The starting design is a 94-residue minibinder that lies against a mostly helical face of the ribonuclease VapC from Bacillota.

Target sequence: MKDNRNGPRRTISVSRRYVLDACALLAFLQDEPGAQMIEDLLVADDTEVFVSAINLGEVFYVIHRSFGEAAATEVETRLLETPKVRVLEASWARVRSAAKLKAGGGISFADCFGAALANEMDAILVTSDADFRQLESDGRTRIAWLA

Starting design: MKSFEELFEELIEILEKYFEKMEEDPEETDELLEEARKILQEYLDELERYRAPRGDKSKYMAFYRELFIIIILLYSGESKNEQAKERVERLKKR

Folding the sequences together gives this model.
């Protein structure tokens, strides 16, 4: 009676790409609403997960403020040593892309890095920050809303 | 290779020893915390290699996240030790 599910031959899979901004990372780390979505993205074999170094910096100072520098350093180390999470540097090209979004107004410069990176990687930005609603409605950034 | 259950049990044992020793020997508690970090990393490495049905991997990721939060609390200083201890006890019941 053994169900021998030899799946079909593996086809070339198309990875689903996501950028986590600081609020998404913090929701995961602090067990806030939406943490389950982040867990699901991290365990799925068909996803790629990216983080702007600028948004990692935001996570660092938020944790530093709330829990101290040693805790913030541990968070930094764990995220950098998580191969599923690709932290990407803020090259001048990325800074310029964020600046172009900032010129439209309505979101902070730091938030523009997450959105710009999502556009660069052809990815979906994961956030709970309502400031992104205008970018979504304008079709300038695709968004998966946390919680 | 150690199973997730073995790694979990080792980590819990170290954390319990940490709570037992935390007012007696700061150097021993620092060493215990460093060892906990290494085991947590080993847990993460195994999770990244794990090839299983999606539901199984999600359970182990949830345990990893909780263990990670516990270790962050311990790095935050003594004021957070009771929170960390409470989380360990709840995690043991799951």
């Amino acid at each position: 009676m053994k169900d021998n599910r030899n799946g079909p031959r593996r086809t070339i899979s198309v990875s689903r790409r996501y950028v986590l901004d600081a609020c998404a990372l913090l929701a995961f780390l602090q067990d806030e609403p939406g943490a389950q979505m982040i867990e699901d993205l991290l365990v799925a074999d068909d996803t790629e997960v990216f983080v702007s170094a600028i948004n990692l910096g935001e996570v660092f100072y938020v944790i530093h403020r709330s829990f101290g520098e040693a805790a913030a350093t541990e968070v930094e180390t764990r995220l950098l040593e998580t191969p599923k999470v690709r932290v990407l540097e803020a090259s001048w090209a990325r800074v310029r892309s964020a600046a172009k979004l900032k010129a439209g107004g309505g979101i902070s410069f730091a938030d523009c890095f997450g959105a710009a990176l999502a556009n660069e990687m052809d990815a979906i930005l994961v956030t709970s920050d309502a400031d992104f609603r205008q970018l979504e409605s304008d079709g300038r950034t695709r968004i998966a809303w946390l919680a | 290779m150690k199973s997730f259950e073995e790694l979990f049990e080792e980590l819990i044992e170290i954390l319990e020893k940490y709570f037992e020793k935390m007012e007696e020997d700061p150097e021993e508690t620092d060493e215990l915390l460093e060892e906990a970090r290494k085991i947590l990393q080993e847990y993460l490495d195994e999770l990244e290699r794990y090839r299983a049905p999606r539901g199984d991997k999600s359970k182990y990721m949830a345990f990893y996240r909780e263990l990670f939060i516990i270790i962050i609390l311990l790095y935050s200083g003594e004021s957070k030790n009771e929170q960390a201890k409470e989380r360990v006890e709840r995690l043991k019941k799951r």

The binder's third helix supplies most of the contacts. Its Met61, Phe68, Ile69 and Ile72 cover a nonpolar stretch that includes the target's Leu29, Val43 and Val75, while its Arg65 pairs with the target's Asp31 and Glu39. Alongside, the second helix runs from the target's Glu74 to Pro83. All structures and outcomes here are computed, and none has been confirmed by experiment.

The variant with R37W, A62V, F68M and I69A is predicted to be a far weaker binder, and it has no reliable pose. The swaps remove Arg37's salt bridge to the target's Glu74, Phe68's ring over Leu29, Val75 and Arg78, and most of the side chain with which Ile69 meets Leu29. Position 62 only grazed the target's Glu39. The loss cannot be assigned to any one swap.

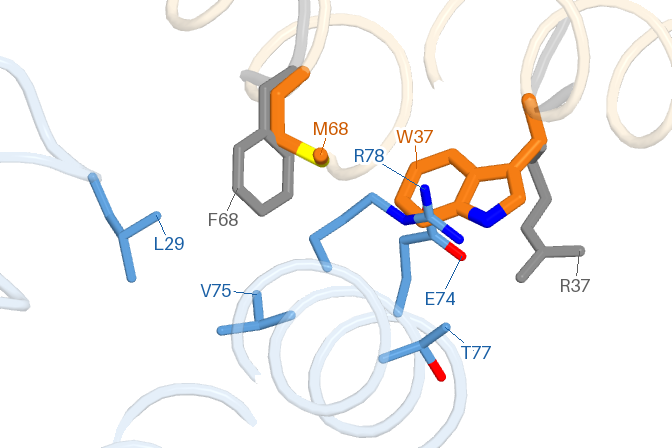
R37W and F68M are laid onto the earlier pose near the target's Leu29, Glu74, Val75 and Arg78, with old side chains gray, new ones orange and target residues blue. In every panel, a dashed line is a polar contact in that particular model; the discussion ignores those that don't recur across predictions.

Together, L44H and F68W render the binder much less sticky in the model, which no longer places it with confidence. Leu44 rested on the target's Thr82, and Phe68 on Leu29, Val75 and Arg78. Histidine may be too polar for the first site or tryptophan too bulky for the second.

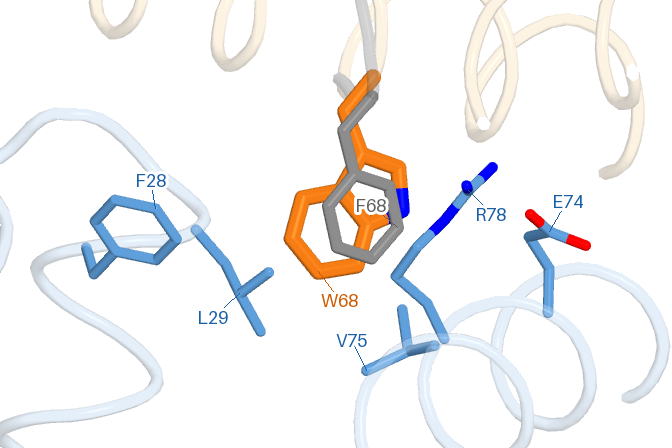
F68W is shown with the target's Phe28, Leu29, Val75 and Arg78.

I72S is likely a large setback, leaving no dependable pose. The binder's Ile72 lay against the target's Val75. Serine is shorter and carries a hydroxyl, so this lone swap suggests that the spot needs nonpolar cover.

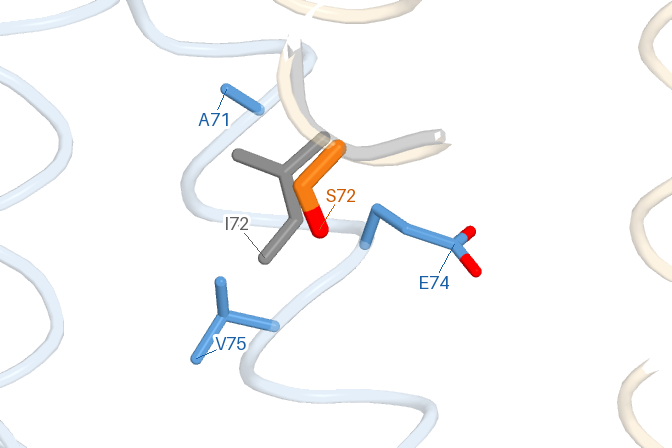
I72S is laid onto the earlier pose beside the target's Ala71, Glu74 and Val75.

With R65H, the modelled complex seems far more loosely bound and its arrangement becomes uncertain. Arg65 lay along the target's Phe28 and formed salt bridges with Asp31 and Glu39. Histidine is shorter and mostly neutral, so it probably cannot bridge those acids.

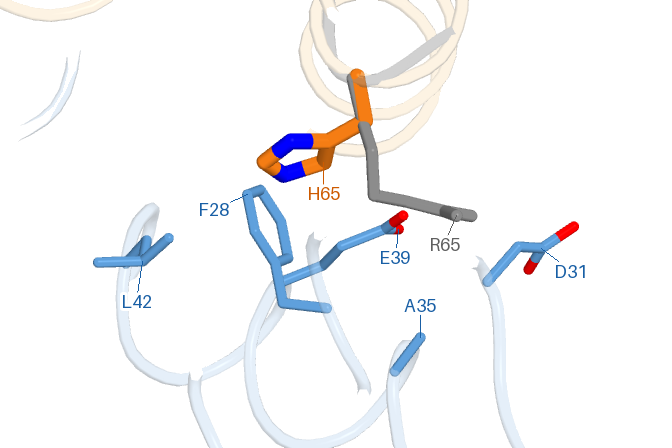
R65H is laid onto the earlier pose among the target's Phe28, Asp31 and Glu39.

If L44I is introduced, the predicted verdict for binding is a large improvement. Leu44 sat on the target's Thr82, whereas Ile44 sits on Pro83. The binder's Gln41 gains a hydrogen bond to the backbone of the target's Glu81, though Arg65 stops packing against Asp31. Branching closer to the backbone may let the second helix settle more snugly. This becomes the best design so far.

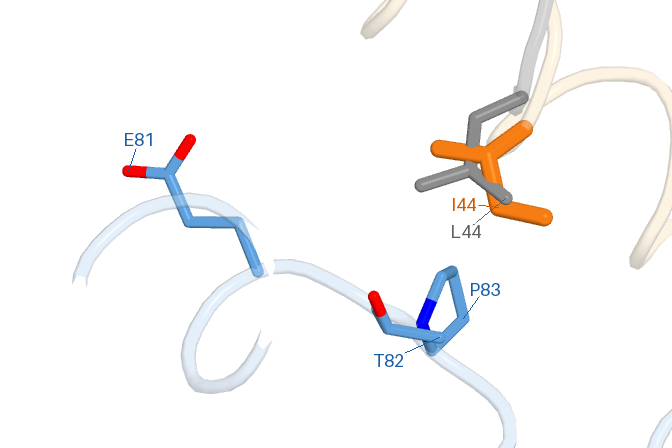
L44I is shown next to the target's Glu81, Thr82 and Pro83.

The variant adding R37E, L40I, S58F and R87H is expected to bind far more weakly, and no trustworthy pose emerges. The binder's Leu40, Ser58 and Arg87 had only glancing contacts, but Arg37 paired with the target's Glu74. Putting an acid opposite that acid is a plausible cause, although the other swaps may contribute.

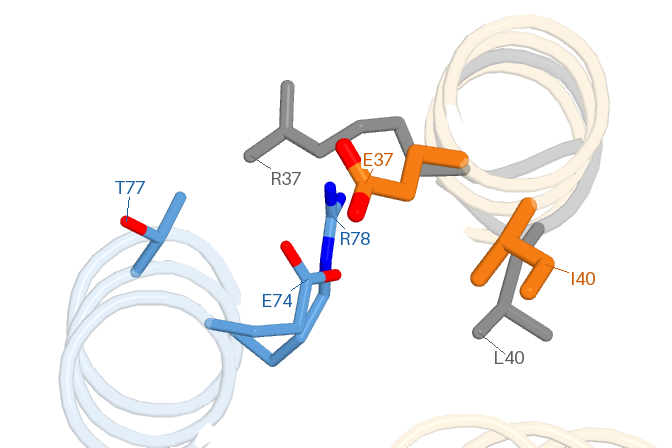
R37E and L40I are shown with the target's Glu74, Thr77 and Arg78.

F68L leaves the binder about as sticky as before in the prediction. Leucine keeps Phe68's contacts with the target's Leu29 and Arg78 but gives up Val75. Elsewhere, the binder's Glu48 reaches the target's Lys84 and Arg65 reaches Ala35. An aromatic ring thus appears dispensable, but with no clear gain the swap is not kept.

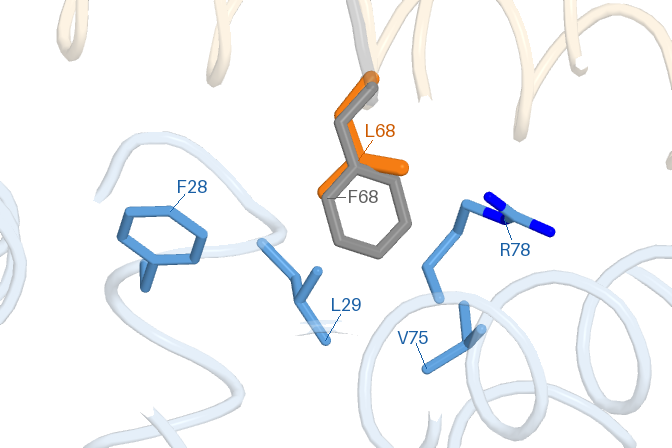
F68L is shown among the target's Phe28, Leu29, Val75 and Arg78.

The set R37K, R51H, M61L and Y75E is likely a major setback, with the binder's placement unresolved. Met61 spanned the target's Glu39, Leu42 and Val43, and branched leucine may fit there less well. Y75E trades a ring lying on the target's Ala70, Ala71 and Glu74 for a potentially repelled acid. Lys37 keeps its charge and Arg51 only brushed the target's Asp45, but neither swap can be cleared.

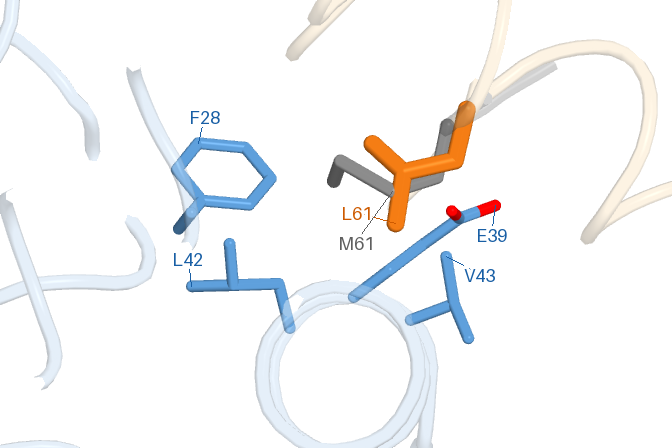
M61L is shown with the target's Glu39, Leu42 and Val43.

With D45N and A62I, the predicted complex seems more loosely bound. Before and after, the binder's position 45 just skims the target's Glu81 and Pro83, and position 62 skims Glu39. The binder's Arg65 loses a hydrogen bond to the backbone of the target's Phe28 but regains packing on Asp31, while Tyr64 gains a hydrogen bond to Thr82. These mixed changes do not clearly explain the decline.

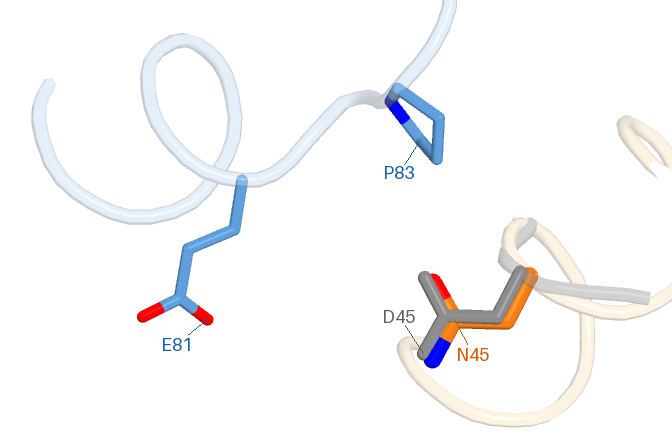
The binder's D45N swap is shown near the target's Glu81 and Pro83.

If E48H and K80H are introduced, the computed verdict is an improvement. Both histidines keep their predecessors' partners, the target's Pro83 for position 48 and Phe67 for position 80, and the binder's Met61 picks up Phe28. Largely neutral rings may suit these nonpolar surfaces better than charged chains do, though the two effects cannot be separated. Both swaps join L44I in the best design so far.

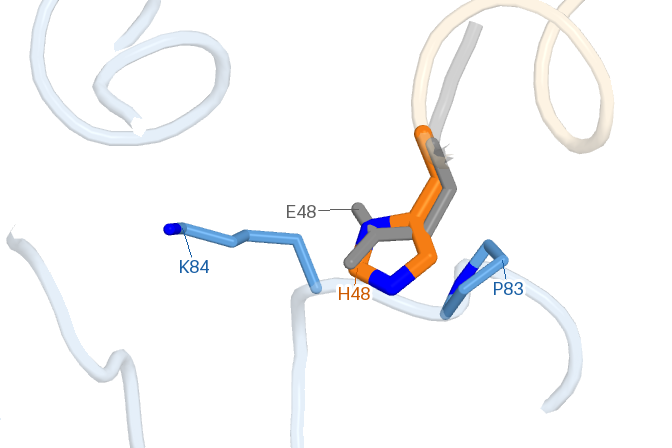
E48H is shown beside the target's Pro83 and Lys84.

The S76G variant, modelled with the target, is seemingly no different as a binder. Ser76 rested on the target's Phe67, while glycine hardly reaches Phe67 or Ala71. The binder's Arg87 gains a salt bridge to the target's Asp31. Either the serine adds little or the changes offset each other, and Ser76 stays.

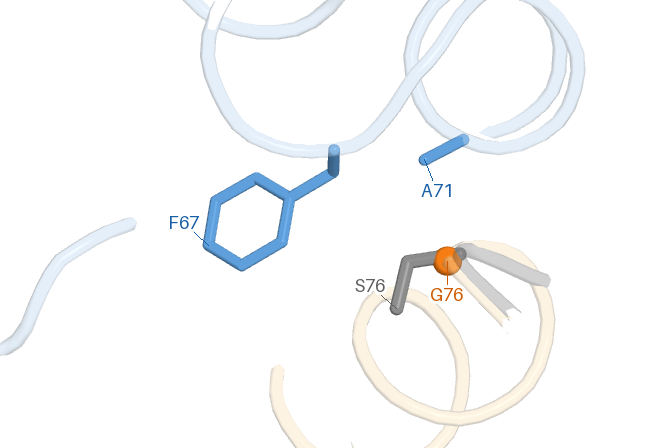
S76G is shown near the target's Phe67 and Ala71.

R65A with H80R renders the binder much less sticky in the model and shifts its pose. Alanine gives up Arg65's salt bridges to the target's Asp31 and Glu39 and its hydrogen bond to the Phe28 backbone. Arg80 leaves the target's Phe67 for Gln30 and Glu32, and the binder's Gln41 loses Glu81. Given the R65H result, the missing Arg65 is the likelier cause, and the new polar contacts do not make up the loss.

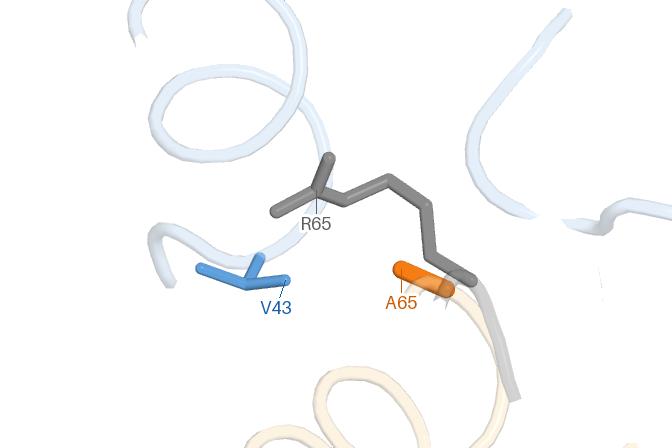
R65A is shown near the target's Val43, with the old binder laid onto the new pose.

The combination R51Y, F68G, L73F and S76E is likely a severe setback, yielding no credible pose. It removes Arg51's salt bridge with the target's Asp45 and the whole side chain covering Leu29, Val75 and Arg78. Glycine may also weaken the helix, while positions 73 and 76 bring extra bulk and charge near the target's Phe67. Any of these could contribute.

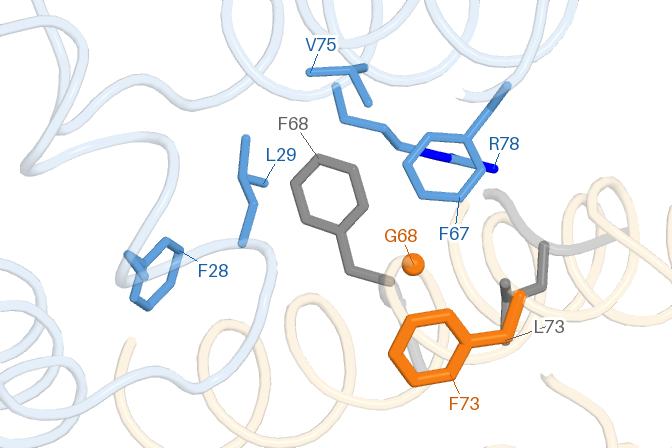
F68G and L73F are shown with the target's Leu29, Phe67, Val75 and Arg78.

With R37Q, D56E, A62H and I72V, the computed complex seems more tightly bound. Gln37 replaces the salt bridge to the target's Glu74 with a hydrogen bond, and its neutrality may ease repulsion from Arg78. His62 hydrogen bonds to the target's Glu39, which alanine only grazed. Val72 still covers the target's Val75, and Glu56, like Asp56, has no lasting contact. The binder's Phe68 gains the target's Leu79 and Arg87 pairs with Asp31, while Met61 loses Phe28. No single swap can take the credit, and all four enter the best design so far.

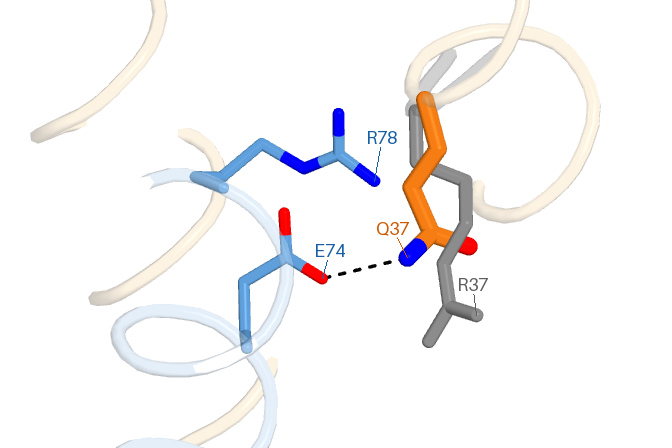
R37Q is shown with the target's Glu74 and Arg78.

If Q41F, K57L, F68S and R87K are introduced, the predicted verdict is impairment. Phe41 still touches the target's Glu81 but cannot make glutamine's hydrogen bonds to that backbone and to Arg78. Leu57 keeps the target's Val43 but loses the salt bridge to Asp45, whereas Lys87 preserves the one to Asp31. Ser68 retains only Arg78 from phenylalanine's broad footprint. The binder still docks, with new contacts including Tyr64 to the target's Arg78 backbone, but these apparently fall short of what is lost.

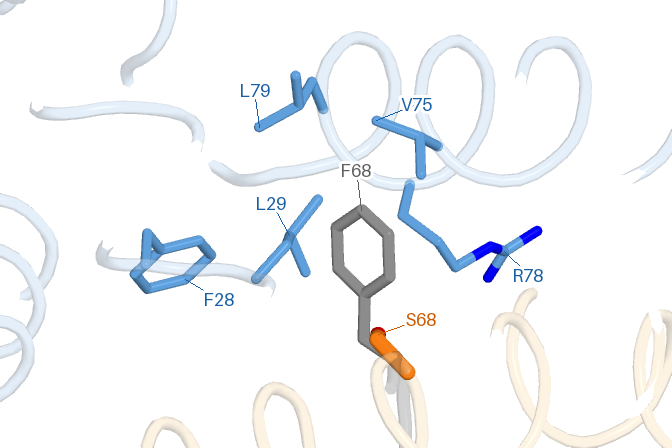
F68S is shown among the target's Phe28, Leu29, Val75, Arg78 and Leu79.

The variant with Q41D, R54D, R65N and R87H is predicted to be a much weaker binder, without a settled pose. Asp41 cannot donate a side-chain hydrogen bond to the target's Glu81 backbone, and positions 65 and 87 lose the arginines that paired with Asp31. Removing Arg54 from beside the target's Arg16 might relieve repulsion, but any benefit is hidden. The result fits the earlier losses on replacing Arg65.

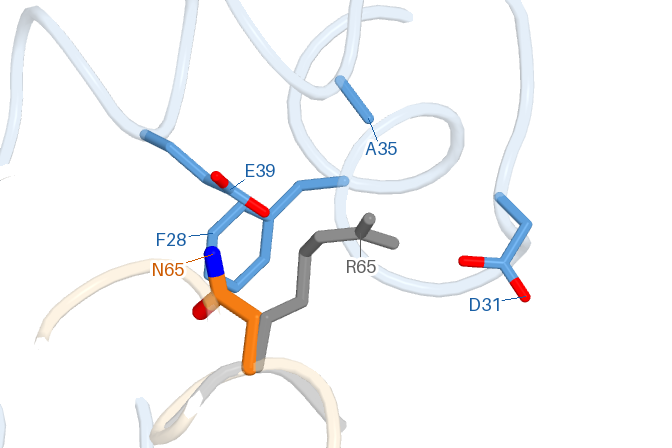
R65N is laid onto the earlier pose near the target's Phe28, Asp31 and Glu39.

M61R renders the binder far less sticky in the model, and its position on the target becomes unclear. Met61 lay across the target's Glu39, Leu42 and Val43. Although acids are close by, arginine probably puts a charge where Leu42 and Val43 need nonpolar contact, and it may also crowd the binder's own Arg65.

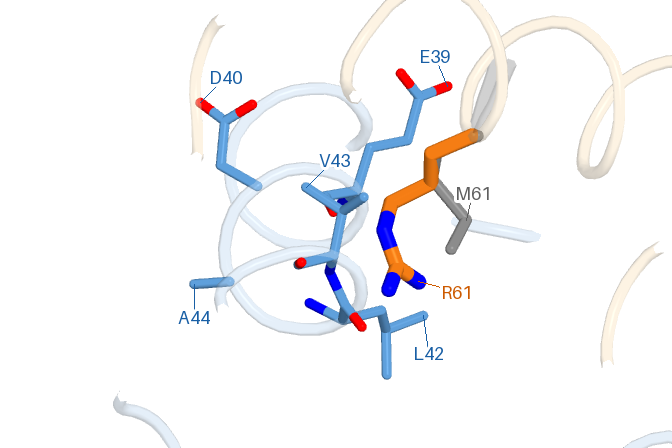
M61R is laid onto the earlier pose beside the target's Glu39, Asp40, Leu42 and Val43.

The best design overall carries R37Q, L44I, E48H, D56E, A62H, I72V and K80H. It has a confidently modelled interface and is predicted to bind far better than the starting design.

Final design: MKSFEELFEELIEILEKYFEKMEEDPEETDELLEEAQKILQEYIDELHRYRAPRGEKSKYMHFYRELFIIIVLLYSGESHNEQAKERVERLKKR

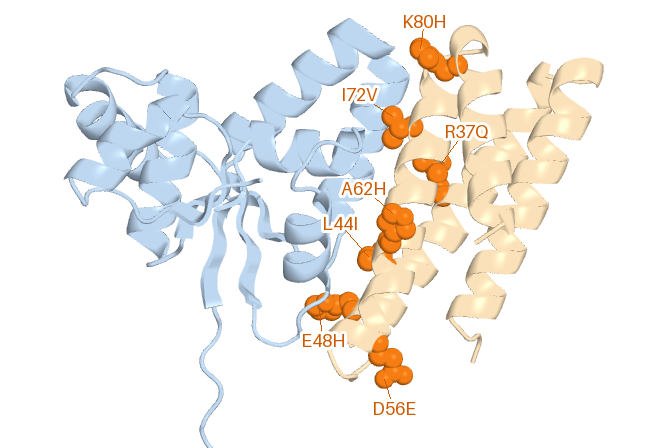
The whole final complex is shown with the target pale blue, the binder pale orange and the side chains that differ from the start as orange spheres.

On this target, the predictions favor a nonpolar core flanked by well-placed polar groups. The binder's third helix carries most of it: methionine at 61 over the target's Leu42 and Val43, phenylalanine or leucine at 68 over Leu29 and Arg78, and isoleucine or valine at 72 against Val75. Arginine at 65 should stay to bridge the target's Asp31 and Glu39. On the second helix, isoleucine at 44 against the target's Pro83 is the clearest single gain, with Gln41 bonding to Arg78 and the Glu81 backbone. Glutamine at 37 and histidines at 48, 62 and 80 are favored too, though only as parts of combined swaps.

The predictions argue against replacing Arg65, putting arginine at 61 or making 72 small and polar. With less certainty, they also disfavor tryptophan or very small residues at 68, and acids at 37 or 75 facing the target's Glu74.